Client: My target is the probable cyclic pyranopterin monophosphate synthase (MoaC) from Pyrobaculum aerophilum: MIVDISKKPDVFRYARASANADVKKCNTAVAAKAATVASRYLPFLHPLPLSATAWCKDGKFYVEGIAHWQTGVEMDVLFGVLVGLLGSGAVKIENLRVEIKQKQTTPPIIENVNTSEAPITREGDLVASAYGRMKVVNLDIVKNPVEKGHPIYAAQTAAALNAKRLCELLGGPCPSVQHFKIEIITSDSVEVRTFIKARDITPAPEALFSAGVALLTIWDMIKKYEKDENGQYPYTYISELHLD

My starting binder is this nanobody: EVQLVESGGGLVQPGGSLTLSCAASGFTFSSYDLAWYRQAPGKKRELVAYIYEGGNIVYMKSVKGRFTISRDNAKNSVYLQMNSLRAEDTAVYYCAAEYWQDFIDYWGQGTLVTVSS

Computed backbone of the complex, before any changes:
Amino acid sequence: MIVDISKKPDVFRYARASANADVKKCNTAVAAKAATVASRYLPFLHPLPLSATAWCKDGKFYVEGIAHWQTGVEMDVLFGVLVGLLGSGAVKIENLRVEIKQKQTTPPIIENVNTSEAPITREGDLVASAYGRMKVVNLDIVKNPVEKGHPIYAAQTAAALNAKRLCELLGGPCPSVQHFKIEIITSDSVEVRTFIKARDITPAPEALFSAGVALLTIWDMIKKYEKDENGQYPYTYISELHLD
Amino acid sequence: EVQLVESGGGLVQPGGSLTLSCAASGFTFSSYDLAWYRQAPGKKRELVAYIYEGGNIVYMKSVKGRFTISRDNAKNSVYLQMNSLRAEDTAVYYCAAEYWQDFIDYWGQGTLVTVSS
Repeated sequence: MIVDISKKPDVFRYARASANADVKKCNTAVAAKAATVASRYLPFLHPLPLSATAWCKDGKFYVEGIAHWQTGVEMDVLFGVLVGLLGSGAVKIENLRVEIKQKQTTPPIIENVNTSEAPITREGDLVASAYGRMKVVNLDIVKNPVEKGHPIYAAQTAAALNAKRLCELLGGPCPSVQHFKIEIITSDSVEVRTFIKARDITPAPEALFSAGVALLTIWDMIKKYEKDENGQYPYTYISELHLD
Repeated sequence: EVQLVESGGGLVQPGGSLTLSCAASGFTFSSYDLAWYRQAPGKKRELVAYIYEGGNIVYMKSVKGRFTISRDNAKNSVYLQMNSLRAEDTAVYYCAAEYWQDFIDYWGQGTLVTVSS
């Protein structure tokens, strides 16, 4: 279910997300673009007119976003970081998190965009597997239906659909997916493993993307219960996301 | 002026029961999600139970089966029936109101529940 927001007022919404990754060149243009279209990929996000900026510094990749709208932008900027890092050739991503989110009556100030592009490299095996782990406060909620639906079933569906859609965001040659498998386990955290077979080119970026989308879909569906009294997510983040 | 006023806290023995109430004013109550949070001494504030504007309910694991949240839109009130109380339920309980997945828009001042022999 996409929740009814028809009566919510517009206010300025701001969020900044980050992750650690060891990449040689940062694809900040792809990250900023991906954040603006995140609602096309994460199934329960409301569309909104997002302005986004991305940068990297000291082994961290950042996306921030601003909208004057009815809903927050934290999931959109998280998605931007994920896609930006995949467009930067990352094979290991750590601590994908919301650093801060805010709402205010006046426009926030964001810095000038310093954009760069890097082509994605498609060298690798035609079989790929990825692993992801997300820390959450409320594991029992993940195991049960919520207002938006069942988090695990929704994540499995979103991941399978998105395994075929990363090329829309990155460009270049697309793997022809021949097999996709996903497993989601709730232990002391939410764990996901994806497995993809493809024809002709490596699906390694798609294995990471589909795992990340599964975790972000779960996060979006449970975020009402994860935020602290100040609306922040100090204990909810994707701690690791990597190729096997 | 928006107000959320909790009542019904007090001292109770283990295994006992209490009903908390929260009276709301200054906003369109029926359009908001309501929640109870609690904060034990030296602990972080945590969610206890959540009731959506549409009536769906979520309980945290520690209280499921013992606590019941309800709302009465005609009286602009949300309730927490607490049964089978334990020492670890000792906390200040806060009423909260949220207009869809934003921030908690409004907080009550809290009511103390002490579970002790």

What does the site look like?

Consultant: It is rich in lysine. Numbering each chain sequentially, binder Asp33 in CDR1 and Glu98, Asp102 and Asp105 in CDR3 form salt bridges with the target, while CDR2 lies against target Ile141, Lys224 and Tyr225. All structures and outcomes here are computed predictions, untested by experiment.

Client: How does Y52K, in CDR2, fare?

Consultant: It ranks worse than the start. Binder Tyr52 rests against target Glu147, Lys224 and Tyr225, hydrogen bonding to that tyrosine. The lysine candidate has no reliable pose, so repulsion from target Lys224 is only a possible cause.

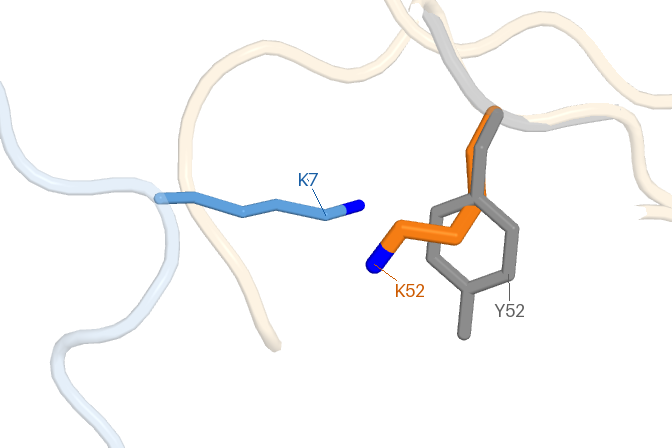
Y52K near target Lys7, with the old binder overlaid on the new pose; close-ups show the old side chain gray, the new one orange and target residues blue. The close-ups each come from a single predicted structure, whose polar contacts are dashed; the description keeps to bonds found in a majority of the models.

Client: What about F103Q, in CDR3?

Consultant: Predicted affinity falls. Binder Phe103 nestles against target Lys101, Gln102, Lys103, Asn230 and Gly231. Glutamine's placement is uncertain, but a flexible polar side chain probably cannot replace the ring's broad packing surface.

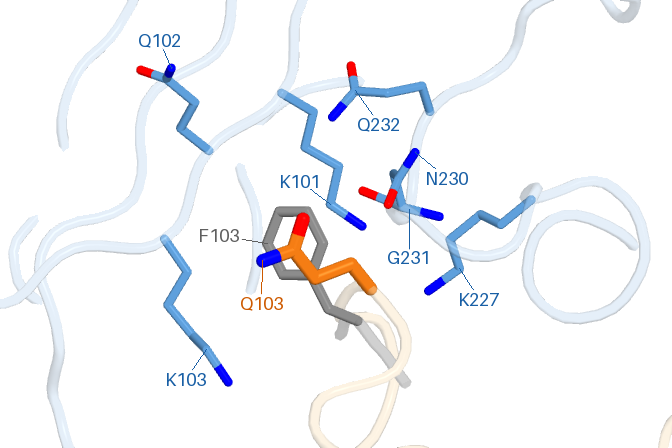
F103Q among target Lys101, Gln102, Lys103, Asn230 and Gly231.

Client: And Y52N?

Consultant: This ranks better and becomes the working design. Asparagine only grazes target Glu147 and Lys224, giving up the ring's contacts with Tyr225. Binder Tyr50 also loses its hydrogen bond to target Lys224, and binder Met60 leaves target Ile141. These losses do not explain the gain, though a small neutral residue may fit more easily.

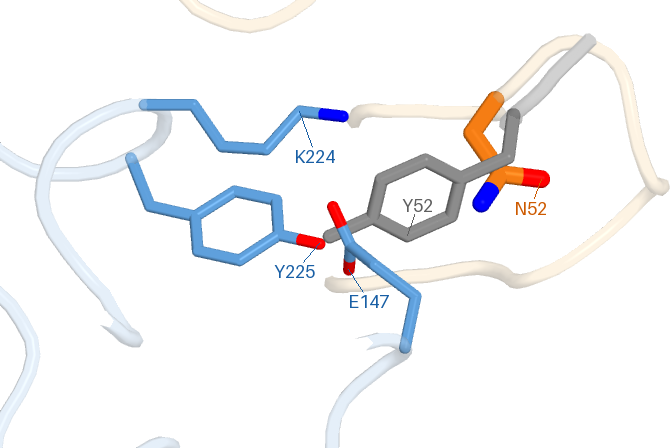
Y52N beside target Glu147, Lys224 and Tyr225.

Client: What does E98M do in CDR3?

Consultant: Predicted affinity is far lower than the working design's. Binder Glu98 forms a salt bridge with target Lys227, which uncharged methionine cannot do. No trustworthy pose emerges, but the drop suggests that this pair is an anchor.

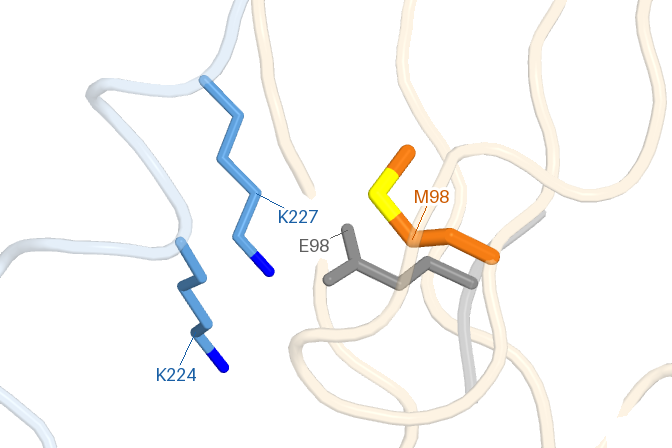
E98M with target Lys224 and Lys227.

Client: Further along that loop, how about Q101W?

Consultant: The swap is predicted to destabilize the complex. Binder Gln101 hydrogen bonds to target Lys148 and lies along Lys223 and Lys224. Tryptophan instead meets target Pro9, Val11, Arg13 and Lys103, while binder Asp102 loses its salt bridge to target Lys8. The bulky ring seems to shift how the loop sits.

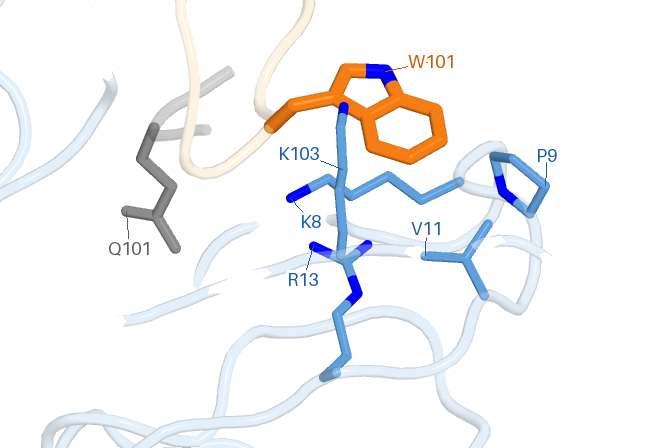
Q101W with target Lys8, Pro9, Val11, Arg13 and Lys103, the old binder overlaid on the new pose.

Client: And Q101R?

Consultant: It ranks worse. Arginine forms a salt bridge with target Glu147, but gives up glutamine's hydrogen bond to Lys148 and brings positive charge close to target Lys8 and Lys224. Binder Asp102 again loses its pairing with target Lys8. Those costs likely outweigh the new bridge.

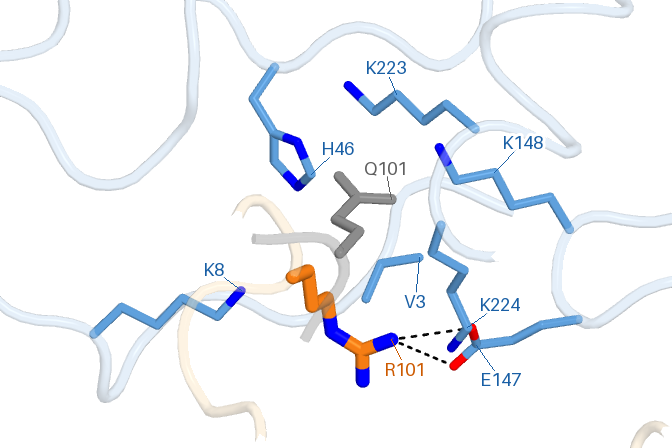
Q101R amid target Lys8, Glu147, Lys148, Lys223 and Lys224.

Client: What happens with D33N, in CDR1?

Consultant: Predicted affinity falls sharply. Binder Asp33 pairs with target Lys224, and asparagine keeps roughly its shape without its charge. This candidate cannot be placed with confidence, but so large an effect from so small a change points to the salt bridge.

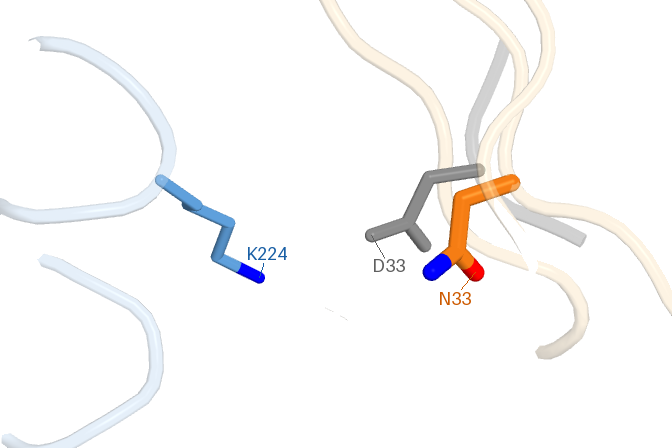
D33N beside target Lys224.

Client: How does N56Y, in CDR2, compare?

Consultant: It ranks about the same, so the working design keeps Asn56. That asparagine only brushes target Glu147, whereas tyrosine leans on target Val146 and hydrogen bonds to the Pro145 backbone. Binder Asp33 and Glu53 also come near target Glu147, where repulsion may cancel any benefit.

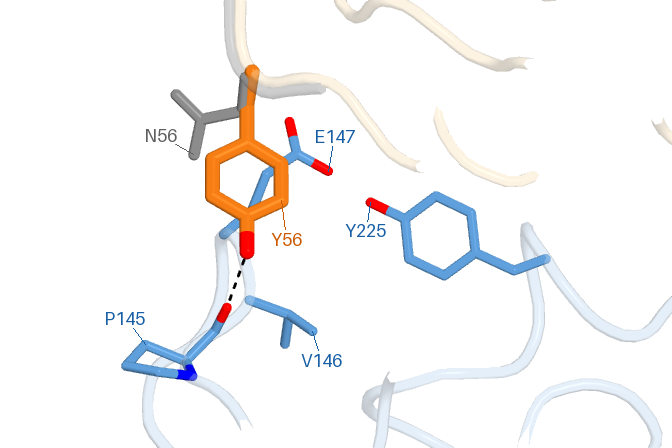
N56Y with target Pro145, Val146, Glu147 and Tyr225.

Client: What about Q101E?

Consultant: Predicted affinity rises, and the swap joins Y52N in the working design. Glutamate keeps glutamine's packing against target Lys223 and Lys224 and forms salt bridges with Lys148 and Lys223. That apparently outweighs its closeness to target Asp220, and binder Asp33's to target Glu147. Set beside tryptophan and arginine, it suggests that this spot suits a negative charge of glutamine's size.

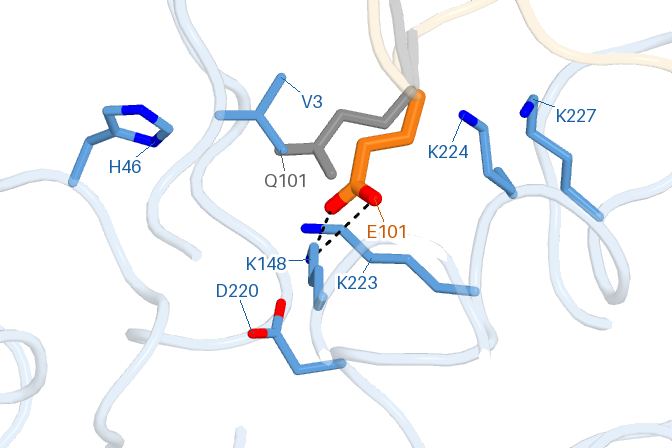
Q101E among target Lys148, Asp220, Lys223 and Lys224.

Client: And Y99D, also in CDR3?

Consultant: Predicted affinity is essentially unchanged, and Tyr99 stays. Aspartate keeps the backbone hydrogen bond to target Lys8 but loses the ring's packing against Lys7 and Lys8. Contacts gained elsewhere, including a salt bridge from binder Lys64 to target Asp140, may compensate.

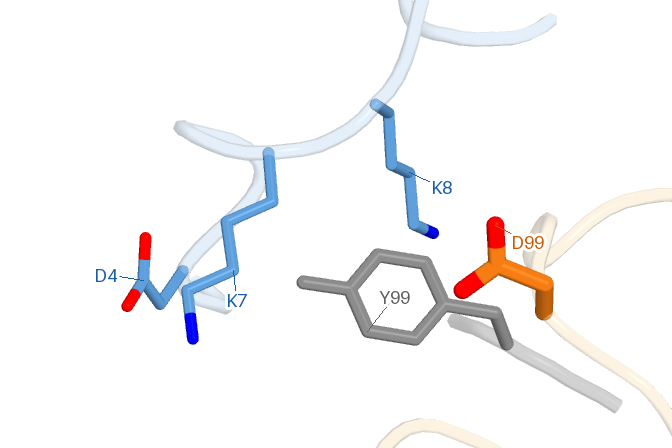
Y99D near target Asp4, Lys7 and Lys8.

Client: Next door, what does W100G do?

Consultant: It ranks far better and is carried into the working design. Binder Trp100 presses against target Val3, Ile5, Lys8, His46 and Lys148, while glycine hardly reaches the target. However, binder Tyr99 gains a hydrogen bond to target Asp4, binder Asn56 settles against target Glu147, and binder Lys64 pairs with target Asp140. Less bulk, or a freer backbone, may let the rest of the binder seat better.

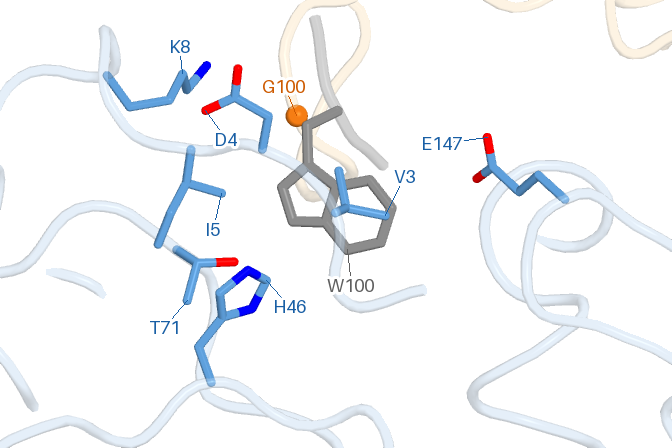
W100G with target Val3, Asp4, Ile5, Lys8 and His46.

Client: How does N56Y fare on this background?

Consultant: Here predicted affinity is lower. Binder Asn56 now rests on target Glu147 and hydrogen bonds to its backbone. Tyrosine trades that for packing and backbone hydrogen bonds at target Pro145 and Val146, and the bridge from binder Lys64 to target Asp140 disappears. A previously neutral swap probably costs more because asparagine now has more to lose.

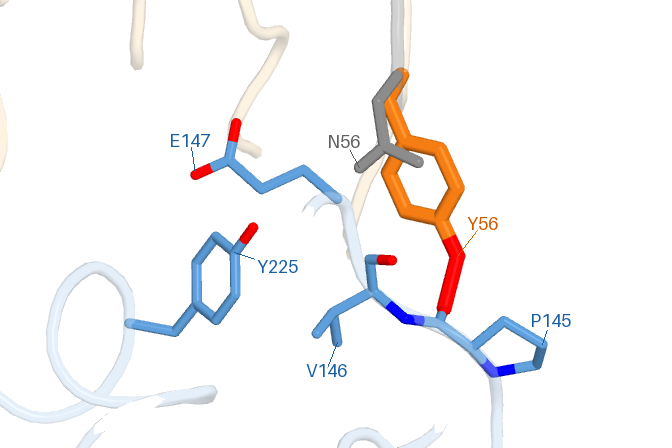
N56Y in the Gly100 binder, with target Pro145, Val146, Glu147 and Tyr225.

Client: What about V58L, in CDR2?

Consultant: That candidate ranks worse. Both side chains touch target Ile141 and Tyr225, so the contact changes lie elsewhere. Binder Lys44 and Met60 gain contacts, but those that binder Asn56, Lys64 and Tyr99 pick up with W100G are lost. Leucine's extra length may nudge the binder out of that arrangement.

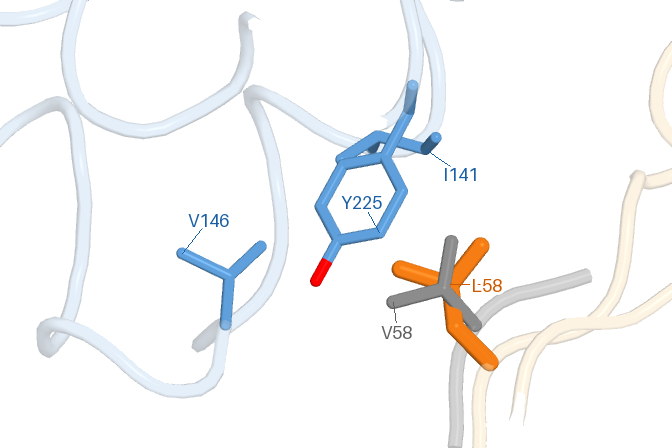
V58L beside target Ile141, Val146 and Tyr225.

Client: And D105K, in CDR3?

Consultant: It is predicted to destabilize the complex greatly. In the working design, binder Asp105 forms a salt bridge with target Lys8. Lysine removes that attraction and sits near target Lys103, and further like charges approach each other elsewhere. Reversing a charge against such a positive surface is the likely cause.

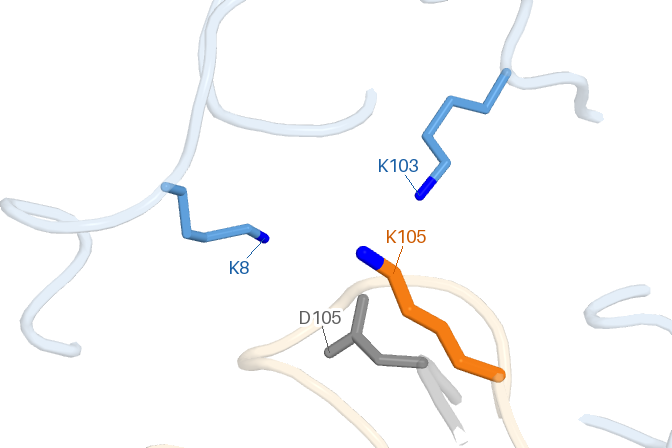
D105K with target Lys8 and Lys103.

Client: Which design comes out best overall?

Consultant: The one carrying Y52N, W100G and Q101E. It ranks far better than the start, and its interface is predicted with confidence. Its sequence is: EVQLVESGGGLVQPGGSLTLSCAASGFTFSSYDLAWYRQAPGKKRELVAYINEGGNIVYMKSVKGRFTISRDNAKNSVYLQMNSLRAEDTAVYYCAAEYGEDFIDYWGQGTLVTVSS

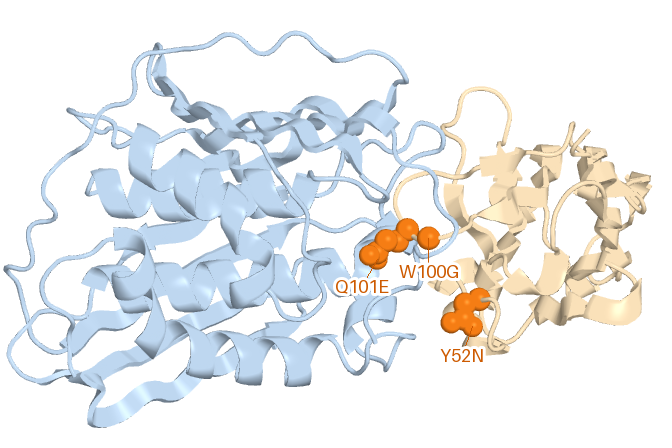
The whole final complex, with the target pale blue, the binder pale orange and the side chains that differ from the start as orange spheres.

Client: So what does this target want from a binder?

Consultant: The predictions favor acidic side chains placed against particular lysines: binder Asp33 at target Lys224, Glu98 at target Lys227, Glu101 at target Lys148 and Lys223, and Asp105 at target Lys8. Binder Asp102 also pairs with target Lys8 and Arg13, though no swap tests it. Placement seems to matter, since an acid at binder position 99 brings no gain.

Around those charges, they favor an aromatic ring at binder position 103 and compact residues elsewhere: asparagine at 52 and 56, valine at 58 and glycine at 100. They argue against neutralizing binder positions 33 or 98, putting positive charge at 52, 101 or 105, and adding bulk at 58, 100 or 101, or at 56 once Gly100 is present. As binder Trp100 suggests, a side chain can touch much of the target and still lower predicted affinity, so judge each swap by its effect on the whole interface.